The target is a DUF6285 domain-containing protein from Alphaproteobacteria, possibly just one domain of it. Its site is mostly helical, mixing nonpolar side chains with polar and charged ones.

Target sequence: MQNRPTAAELLDAVKTFLNDSVKPELMDHTAFNMMVALKSLDIVQRELELGPEFADTERARLTDILGHDGKIGDLNAELNERLRAGTLCLDDPKVKAHLIETTKAKVQIDQPKYSGLRHAEEKTNT

Starting minibinder, 63 residues: RRFRRRMRRLLRRNRRRFTRRELRVLAQLIEIFEEIAPDDDDEAGELAEAQFKQYFKIFLRGR

Folding the sequences together gives this model.
């Protein structure tokens, strides 16, 4: 493996250029559209950074709930059908926790207000 | 409370599109997602609403 820069590094460089060099020169509707574009790139960056870990933990929870492993899409479809049909109960604490944790992960990627302070604490990973 | 109120209203307006069991499950999901939708965080409320509406759509397609 010899590739550099990574997708995350390229994305960070693009965001920095747009934010520091381009955005200050924009006005009105174009400045607004640039802010929207930068927010979208922030979401993509958080997906690259957090997505694999969240997918792994989601799959582990689903495997525990359903009693077998499989593709994440198939596991989710089975969970959803069993909830709809009533063959899996929302009173199960594993099921409730899974639904809450899956939604919290989506919030952290899309709307980081819940996790902003925690990121400052995790600097030692780099 | 704003999330719960809005989603209960949505479910009542569409109650004839679901079976009794499906309505019971969707009502339980509203209560579960209420835990992540505090009244003082509109963005969390929007994501909880989007998540609940995803189940709403899934249950309609499951027929």
């Amino acid at each position: 493996m010899q590739n550099r820069p990574t997708a995350a590094e390229l994305l960070d460089a693009v965001k920095t250029f747009l934010n520091d060099s381009v955005k200050p020169e924009l006005m009105d509707h174009t400045a607004f559209n640039m802010m929207v574009a930068l927010k979208s790139l922030d979401i993509v960056q958080r997906e690259l950074e957090l997505g694999p870990e969240f997918a792994d933990t989601e799959r582990a929870r689903l495997t525990d709930i359903l009693g077998h492993d499989g593709k994440i899409g198939d596991l989710n479809a089975e969970l959803n059908e069993r909830l709809r049909a009533g063959t899996l109960c929302l009173d199960d604490p594993k099921v409730k926790a899974h639904l809450i944790e899956t939604t919290k992960a989506k919030v952290q990627i899309d709307q980081p207000k819940y996790s902003g302070l925690r990121h400052a604490e995790e600097k030692t990973n780099t | 409370r704003r999330f719960r109120r809005r989603m209960r209203r949505l479910l009542r307006r569409n109650r004839r599109r679901f079976t009794r069991r499906e309505l019971r499950v969707l009502a339980q999901l509203i209560e579960i997602f209420e835990e992540i939708a505090p009244d003082d965080d509109d963005e969390a409320g929007e994501l909880a609403e989007a998540q609940f509406k995803q189940y709403f759509k899934i249950f309609l397609r499951g027929r």

The binder initially rests helix 2 against target residues including R84, L90 and I100, and helix 3 against N80, K106 and V107. Below, numbers up to 63 belong to the binder and higher ones to the target. Every structure and binding effect here is computed, not measured. Each step edits the template, the best design so far.

What's the likely effect of E43M+Q51Y+I58V+F59R?

Prediction: Likely a loss in binding. In the template, E43 touches target Q111, Q51 hydrogen-bonds to K106, I58 meets N80 and F59 lies against R84. An arginine at 59 might repel R84, but the variant cannot be placed reliably enough to tell.

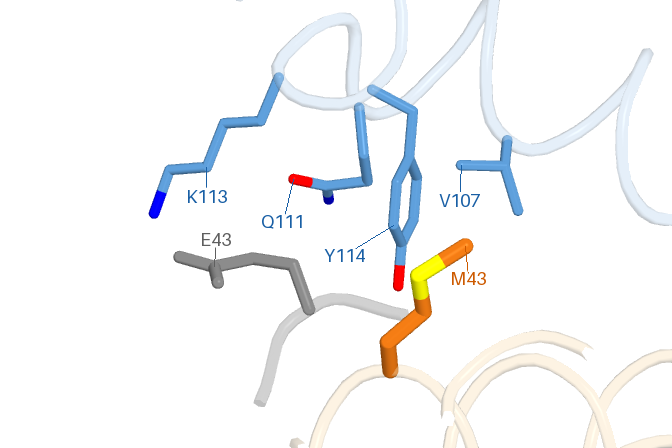
E43M overlaid on the template's pose, old side chain gray and new orange, with target V107, Q111, K113 and Y114 in blue. Here and below, any dashes link polar atoms that lie close in one sampled model; the description keeps to bonds found in a majority of the models.

Does V25L+L29H+P38Y+Y55Q bind the target more tightly than the template does?

Prediction: No, likely less tightly. No dependable complex emerges. Histidine may be too polar for L29's spot on target L90, and glutamine lacks the ring Y55 sets against N80 and L99.

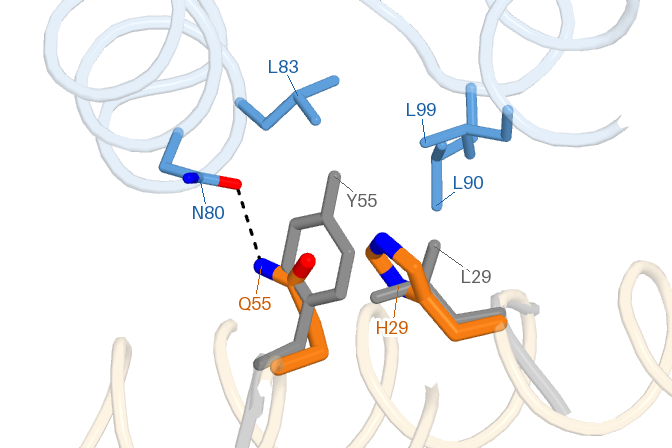
Y55Q and L29H with target N80, L83, L90 and L99.

So if I introduce R21Y+E22V+Q28M+E43D, does binding go down?

Prediction: Yes, predicted binding drops sharply. The template's R21 hydrogen-bonds to the backbone of target A85, and E22 forms a salt bridge with R84. Valine cannot keep that bridge, a plausible cost, though the variant's placement is uncertain.

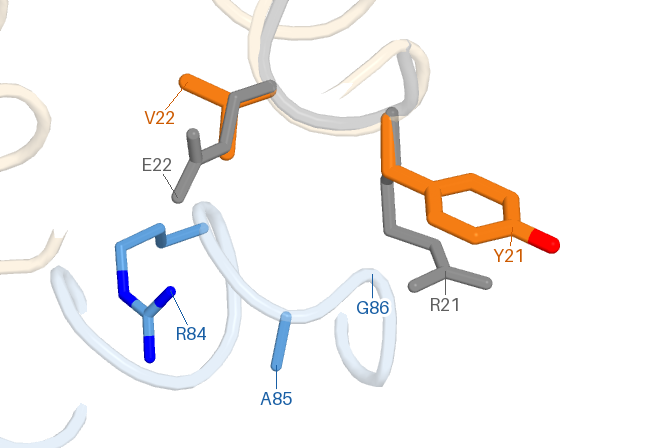
R21Y and E22V overlaid on the template's pose, with target R84, A85 and G86.

What's the likely effect of F33I+E35K+L47V+G62M?

Prediction: Likely weaker binding. Of the replaced residues, only L47 sits firmly against the target, at V107; the others just graze it. Without a trustworthy pose, the cause stays open.

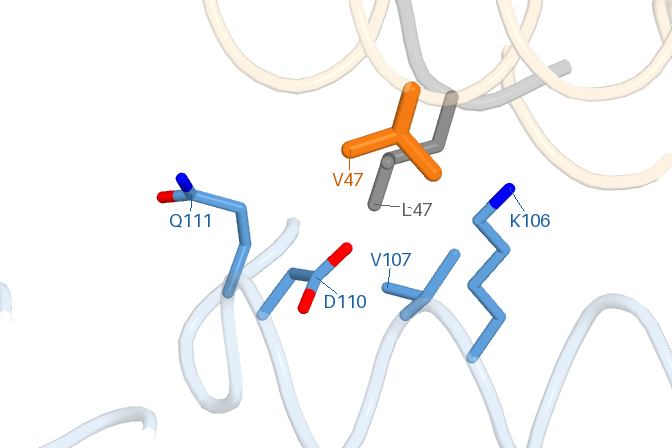
L47V with target K106, V107, D110 and Q111.

Does the A48V variant bind more tightly than the template?

Prediction: Yes, it is expected to bind far more tightly, and it becomes the template. A48, in helix 3, has no lasting contact, while valine brushes target T103 and V107. Meanwhile Y55 loses its hydrogen bond to N80 and its packing against L99. These contacts hardly explain so large a gain, though the added nonpolar bulk may seat the helix better.

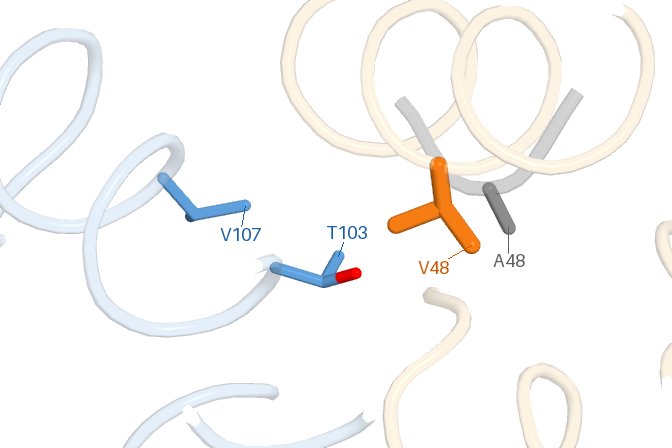
A48V with target T103 and V107.

If I introduce Q28N+I36T+L47T+Y55M, does binding go down?

Prediction: Yes, modelled binding drops. N28 nearly loses Q28's contact with target L90, and T36 trades K104 for I100. T47 gains a hydrogen bond to D110, and M55 settles against N80 and L99. Polar threonines beside the nonpolar I100 and V107 may cost more than these contacts return.

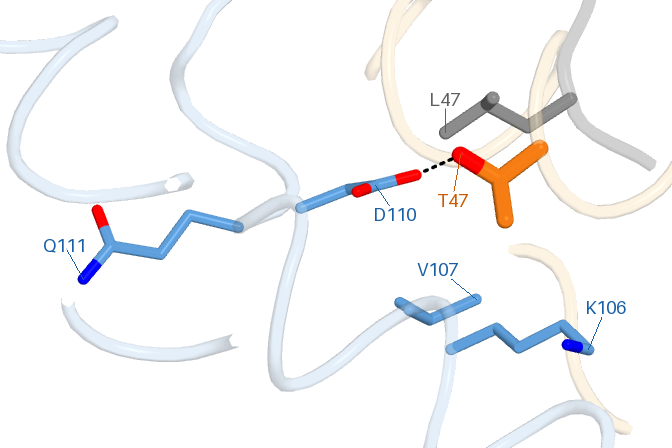
L47T with target K106, V107, D110 and Q111.

What's the likely effect of I36V+D41S+L47V+Q51E?

Prediction: Likely a gain in binding, and these edits carry forward. E51 turns a hydrogen bond with target K106 into a salt bridge. V36 adds I100 to its contacts, V47 adds K106, and S41 stays against Y114. Charge pairing and compact nonpolar side chains may both help, but no edit is isolated.

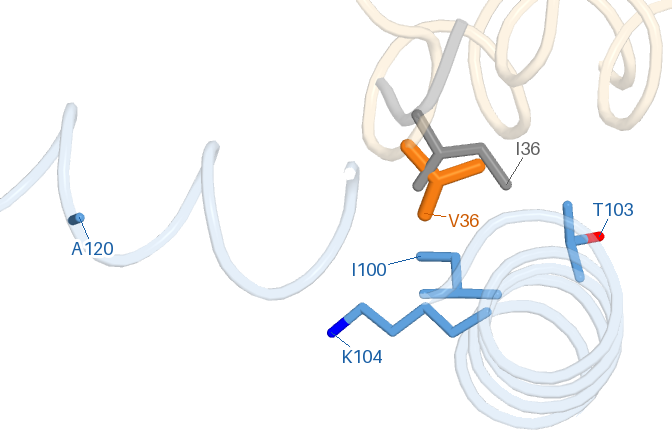
I36V with target I100, T103, K104 and A120.

Does Q28E+F33L+A44V+G62A bind more tightly than the template?

Prediction: No, likely about as tightly, so the template stays. V44 adds a contact with target V107, but L33 loses F33's reach to L99, and E28 sits near the similarly negative D91. A62 swaps a backbone hydrogen bond to R84 for packing. Gains and losses may cancel.

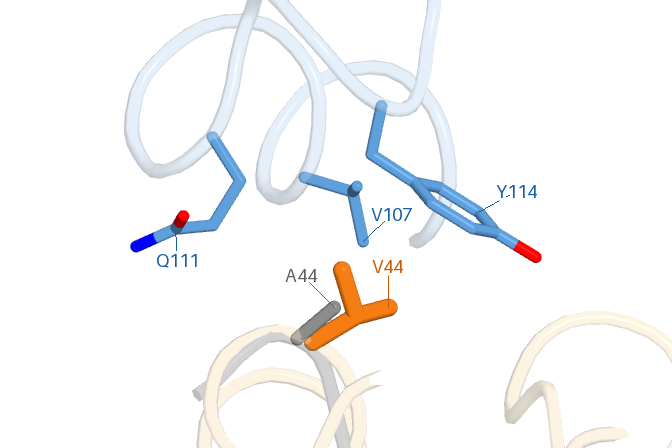
A44V with target V107, Q111 and Y114.

So if I introduce I32M+D40W+A44Q+V48Y, does binding go down?

Prediction: Yes, it is expected to fall. M32 gives up target L90, W40 finds no stable partner, and the binder's V36 comes away from T103 and K104. Y48 meets T103 and V107, and Q44 hydrogen-bonds to the Q111 backbone, but their bulk may disturb the neighbouring fit.

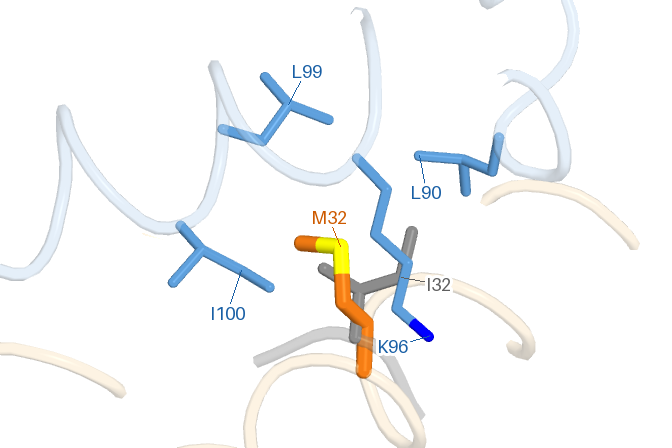
I32M with target L90, K96, L99 and I100.

What's the likely effect of I32T+P38D+A44E+F59L?

Prediction: Likely a loss in binding. I32 spans target L90, K96, L99 and I100, whereas the smaller, polar threonine keeps only I100. Positions 38 and 44 both let go of Y114. L59 still meets R84, but E22's salt bridge to it breaks. Any of these losses could contribute.

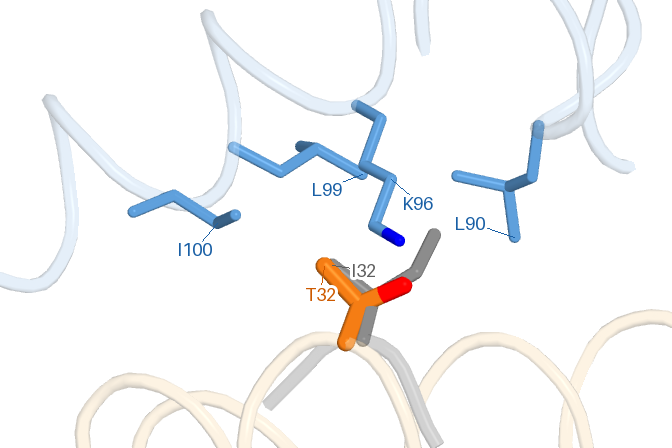
I32T with target L90, K96, L99 and I100.

Does the Q54R variant bind more tightly than the template?

Prediction: No, computed binding is about the same, and the edit is not kept. Q54 only skims target K106. Arginine puts a like charge nearby, perhaps tolerated because it lies at the interface's edge, while Y55 regains L99.

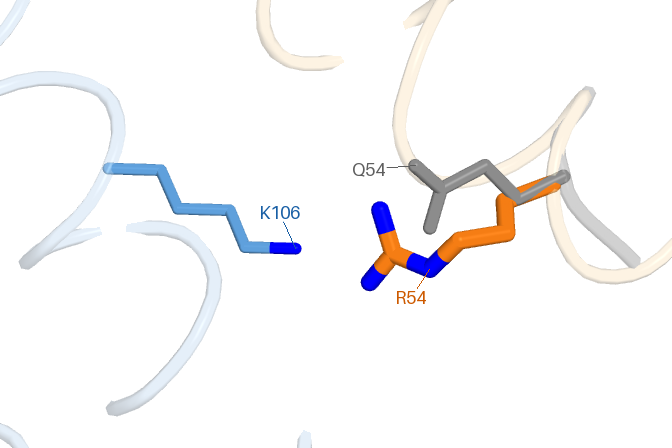
Q54R with target K106.

If I introduce V36I+D39K+E51V+I58V, does binding go down?

Prediction: Yes, predicted binding declines. V51 still touches target K106 but cannot form the salt bridge, a plausible cause. The blame may be shared, since I36 loses K104, V58 loosens from N80, and K39 lacks D39's faint contact with R118.

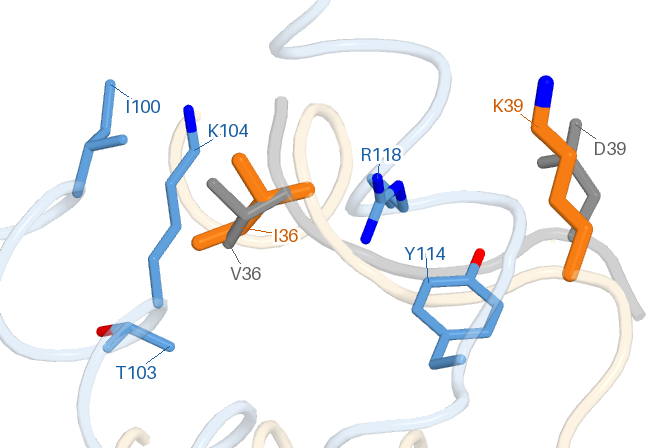
V36I and D39K with target I100, T103, K104, Y114 and R118.

What's the likely effect of Y55F?

Prediction: Likely no real change in binding, so tyrosine stays. Phenylalanine firms up the light contacts with target N80, L83 and L99 without evident benefit. The hydroxyl appears dispensable in this template.

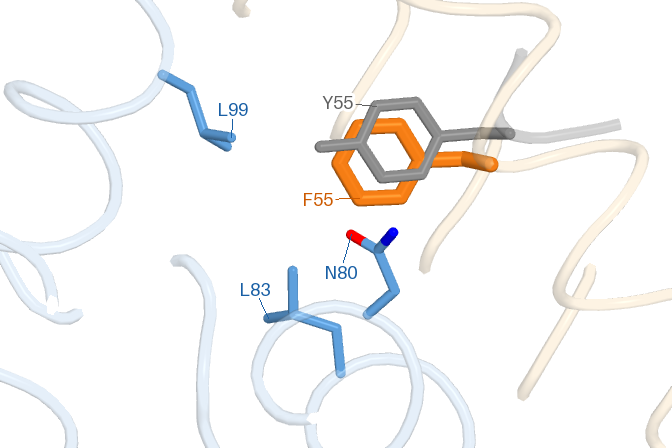
Y55F with target N80, L83 and L99.

Does I32V+D39M+A44D+F59Y bind more tightly than the template?

Prediction: No, likely just as tightly, and the template stands. Y59 adds hydrogen bonds to the target backbone at N80 and R84, and M39 reaches K104. Possibly offsetting this, V32 falls short of L90 and D44 leaves Q111 and Y114.

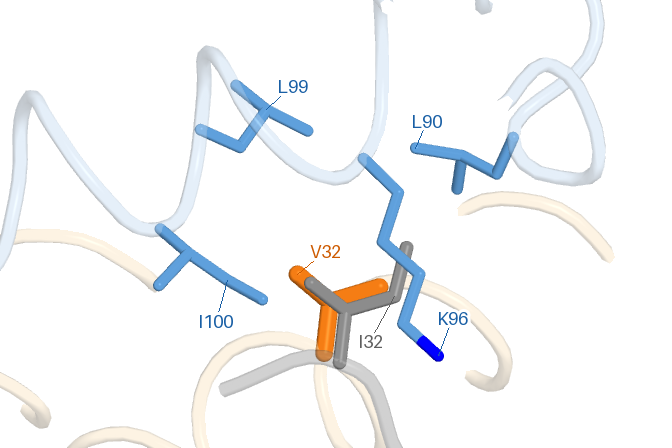
I32V with target L90, K96, L99 and I100.

So if I introduce R1G+E34A+G45P+I58A, does binding go down?

Prediction: No, modelled binding goes up, and this becomes the template. Unlike glycine, P45 rests on target Y114 and may stiffen the loop, although E43 and A44 lose Q111. A58 keeps N80, and its small size may make room for Y55, now against N80 and L99, and F59, now reaching L83. Positions 1 and 34 remain off the interface. The credit cannot be divided.

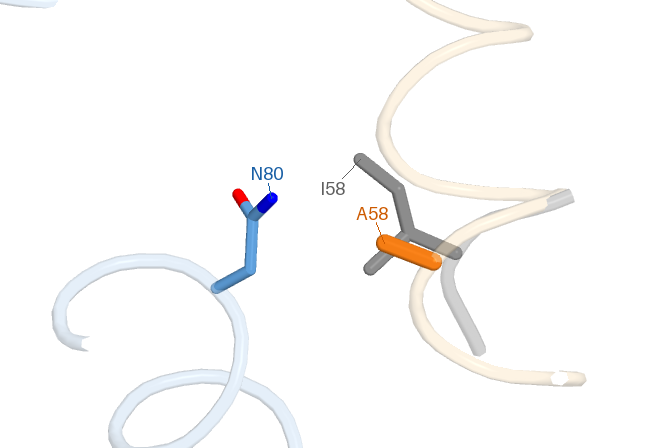
I58A with target N80.

What's the likely effect of E51S?

Prediction: Likely little change in binding, and E51 stays. Serine forfeits the salt bridge and only grazes target T103 and K106, while P45 picks up Q111. The bridge thus seems inessential here, which cautions against using it alone to explain the steps containing Q51E and E51V.

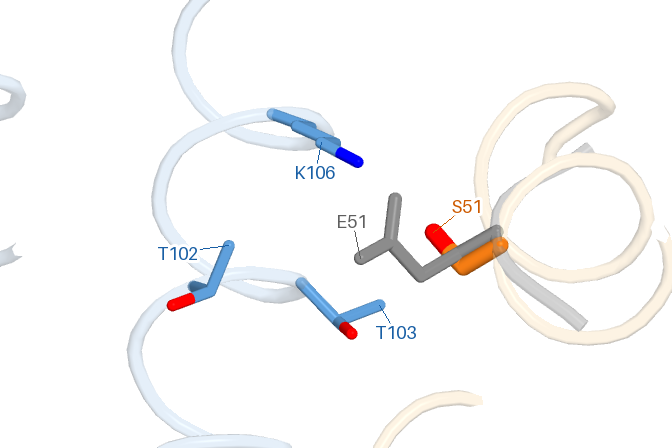
E51S with target T102, T103 and K106.

Does E35T+V47I+Q54M+Y55R bind more tightly than the template?

Prediction: No, it is expected to bind far less tightly. In the template, E35 meets target I100, V47 lies against K106, V107 and D110, and Y55 covers N80, L83 and L99. The variant adopts another pose, with no edited residue in sustained contact. Arginine's charge beside those leucines is a reasonable suspect, though untested alone.

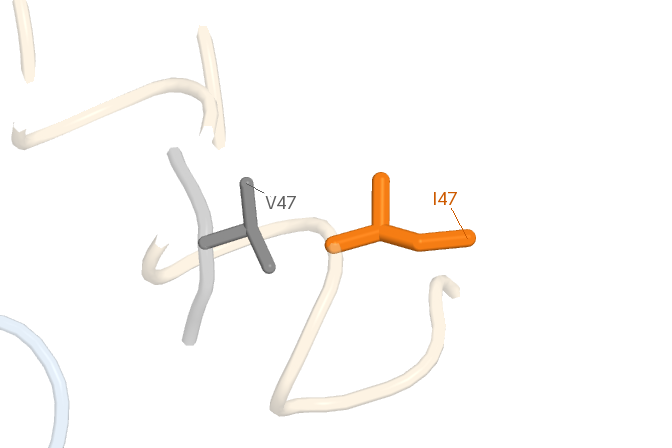
V47I with the old binder overlaid on the new pose and no target residue near enough to draw.

Which design comes out best?

It carries R1G+E34A+I36V+D41S+G45P+L47V+A48V+Q51E+I58A. Its interface is confidently modelled, and it is predicted to bind far better than the starting design.

Final sequence: GRFRRRMRRLLRRNRRRFTRRELRVLAQLIEIFAEVAPDDSDEAPEVVEAEFKQYFKAFLRGR

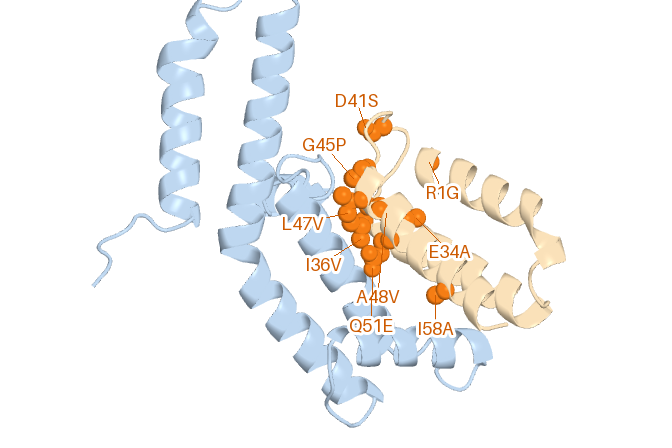
The final complex, target pale blue and binder pale orange, with side chains that differ from the start as orange spheres.

What does this target want from a binder?

The predictions favor compact nonpolar side chains along the target helix from K96 to D110: I32, V36, V47 and especially V48, the only gain traced to a single edit. They favor aromatic rings alongside, with F33 on L99 and T103, tyrosine or phenylalanine at 55 over N80, L83 and L99, and F59 on L83 and R84. The best design also has a small residue at 58, P45 against Y114, L29 against L90 and E22 paired with R84. Its salt bridge from E51 to K106 appears optional.

The predictions lean against polar or charged replacements at 29, 32, 36 and 55, a large ring at 48, and removing the acid at 22 or adding a positive charge at 59 near R84. These warnings all come from combined edits, so each remains an inference.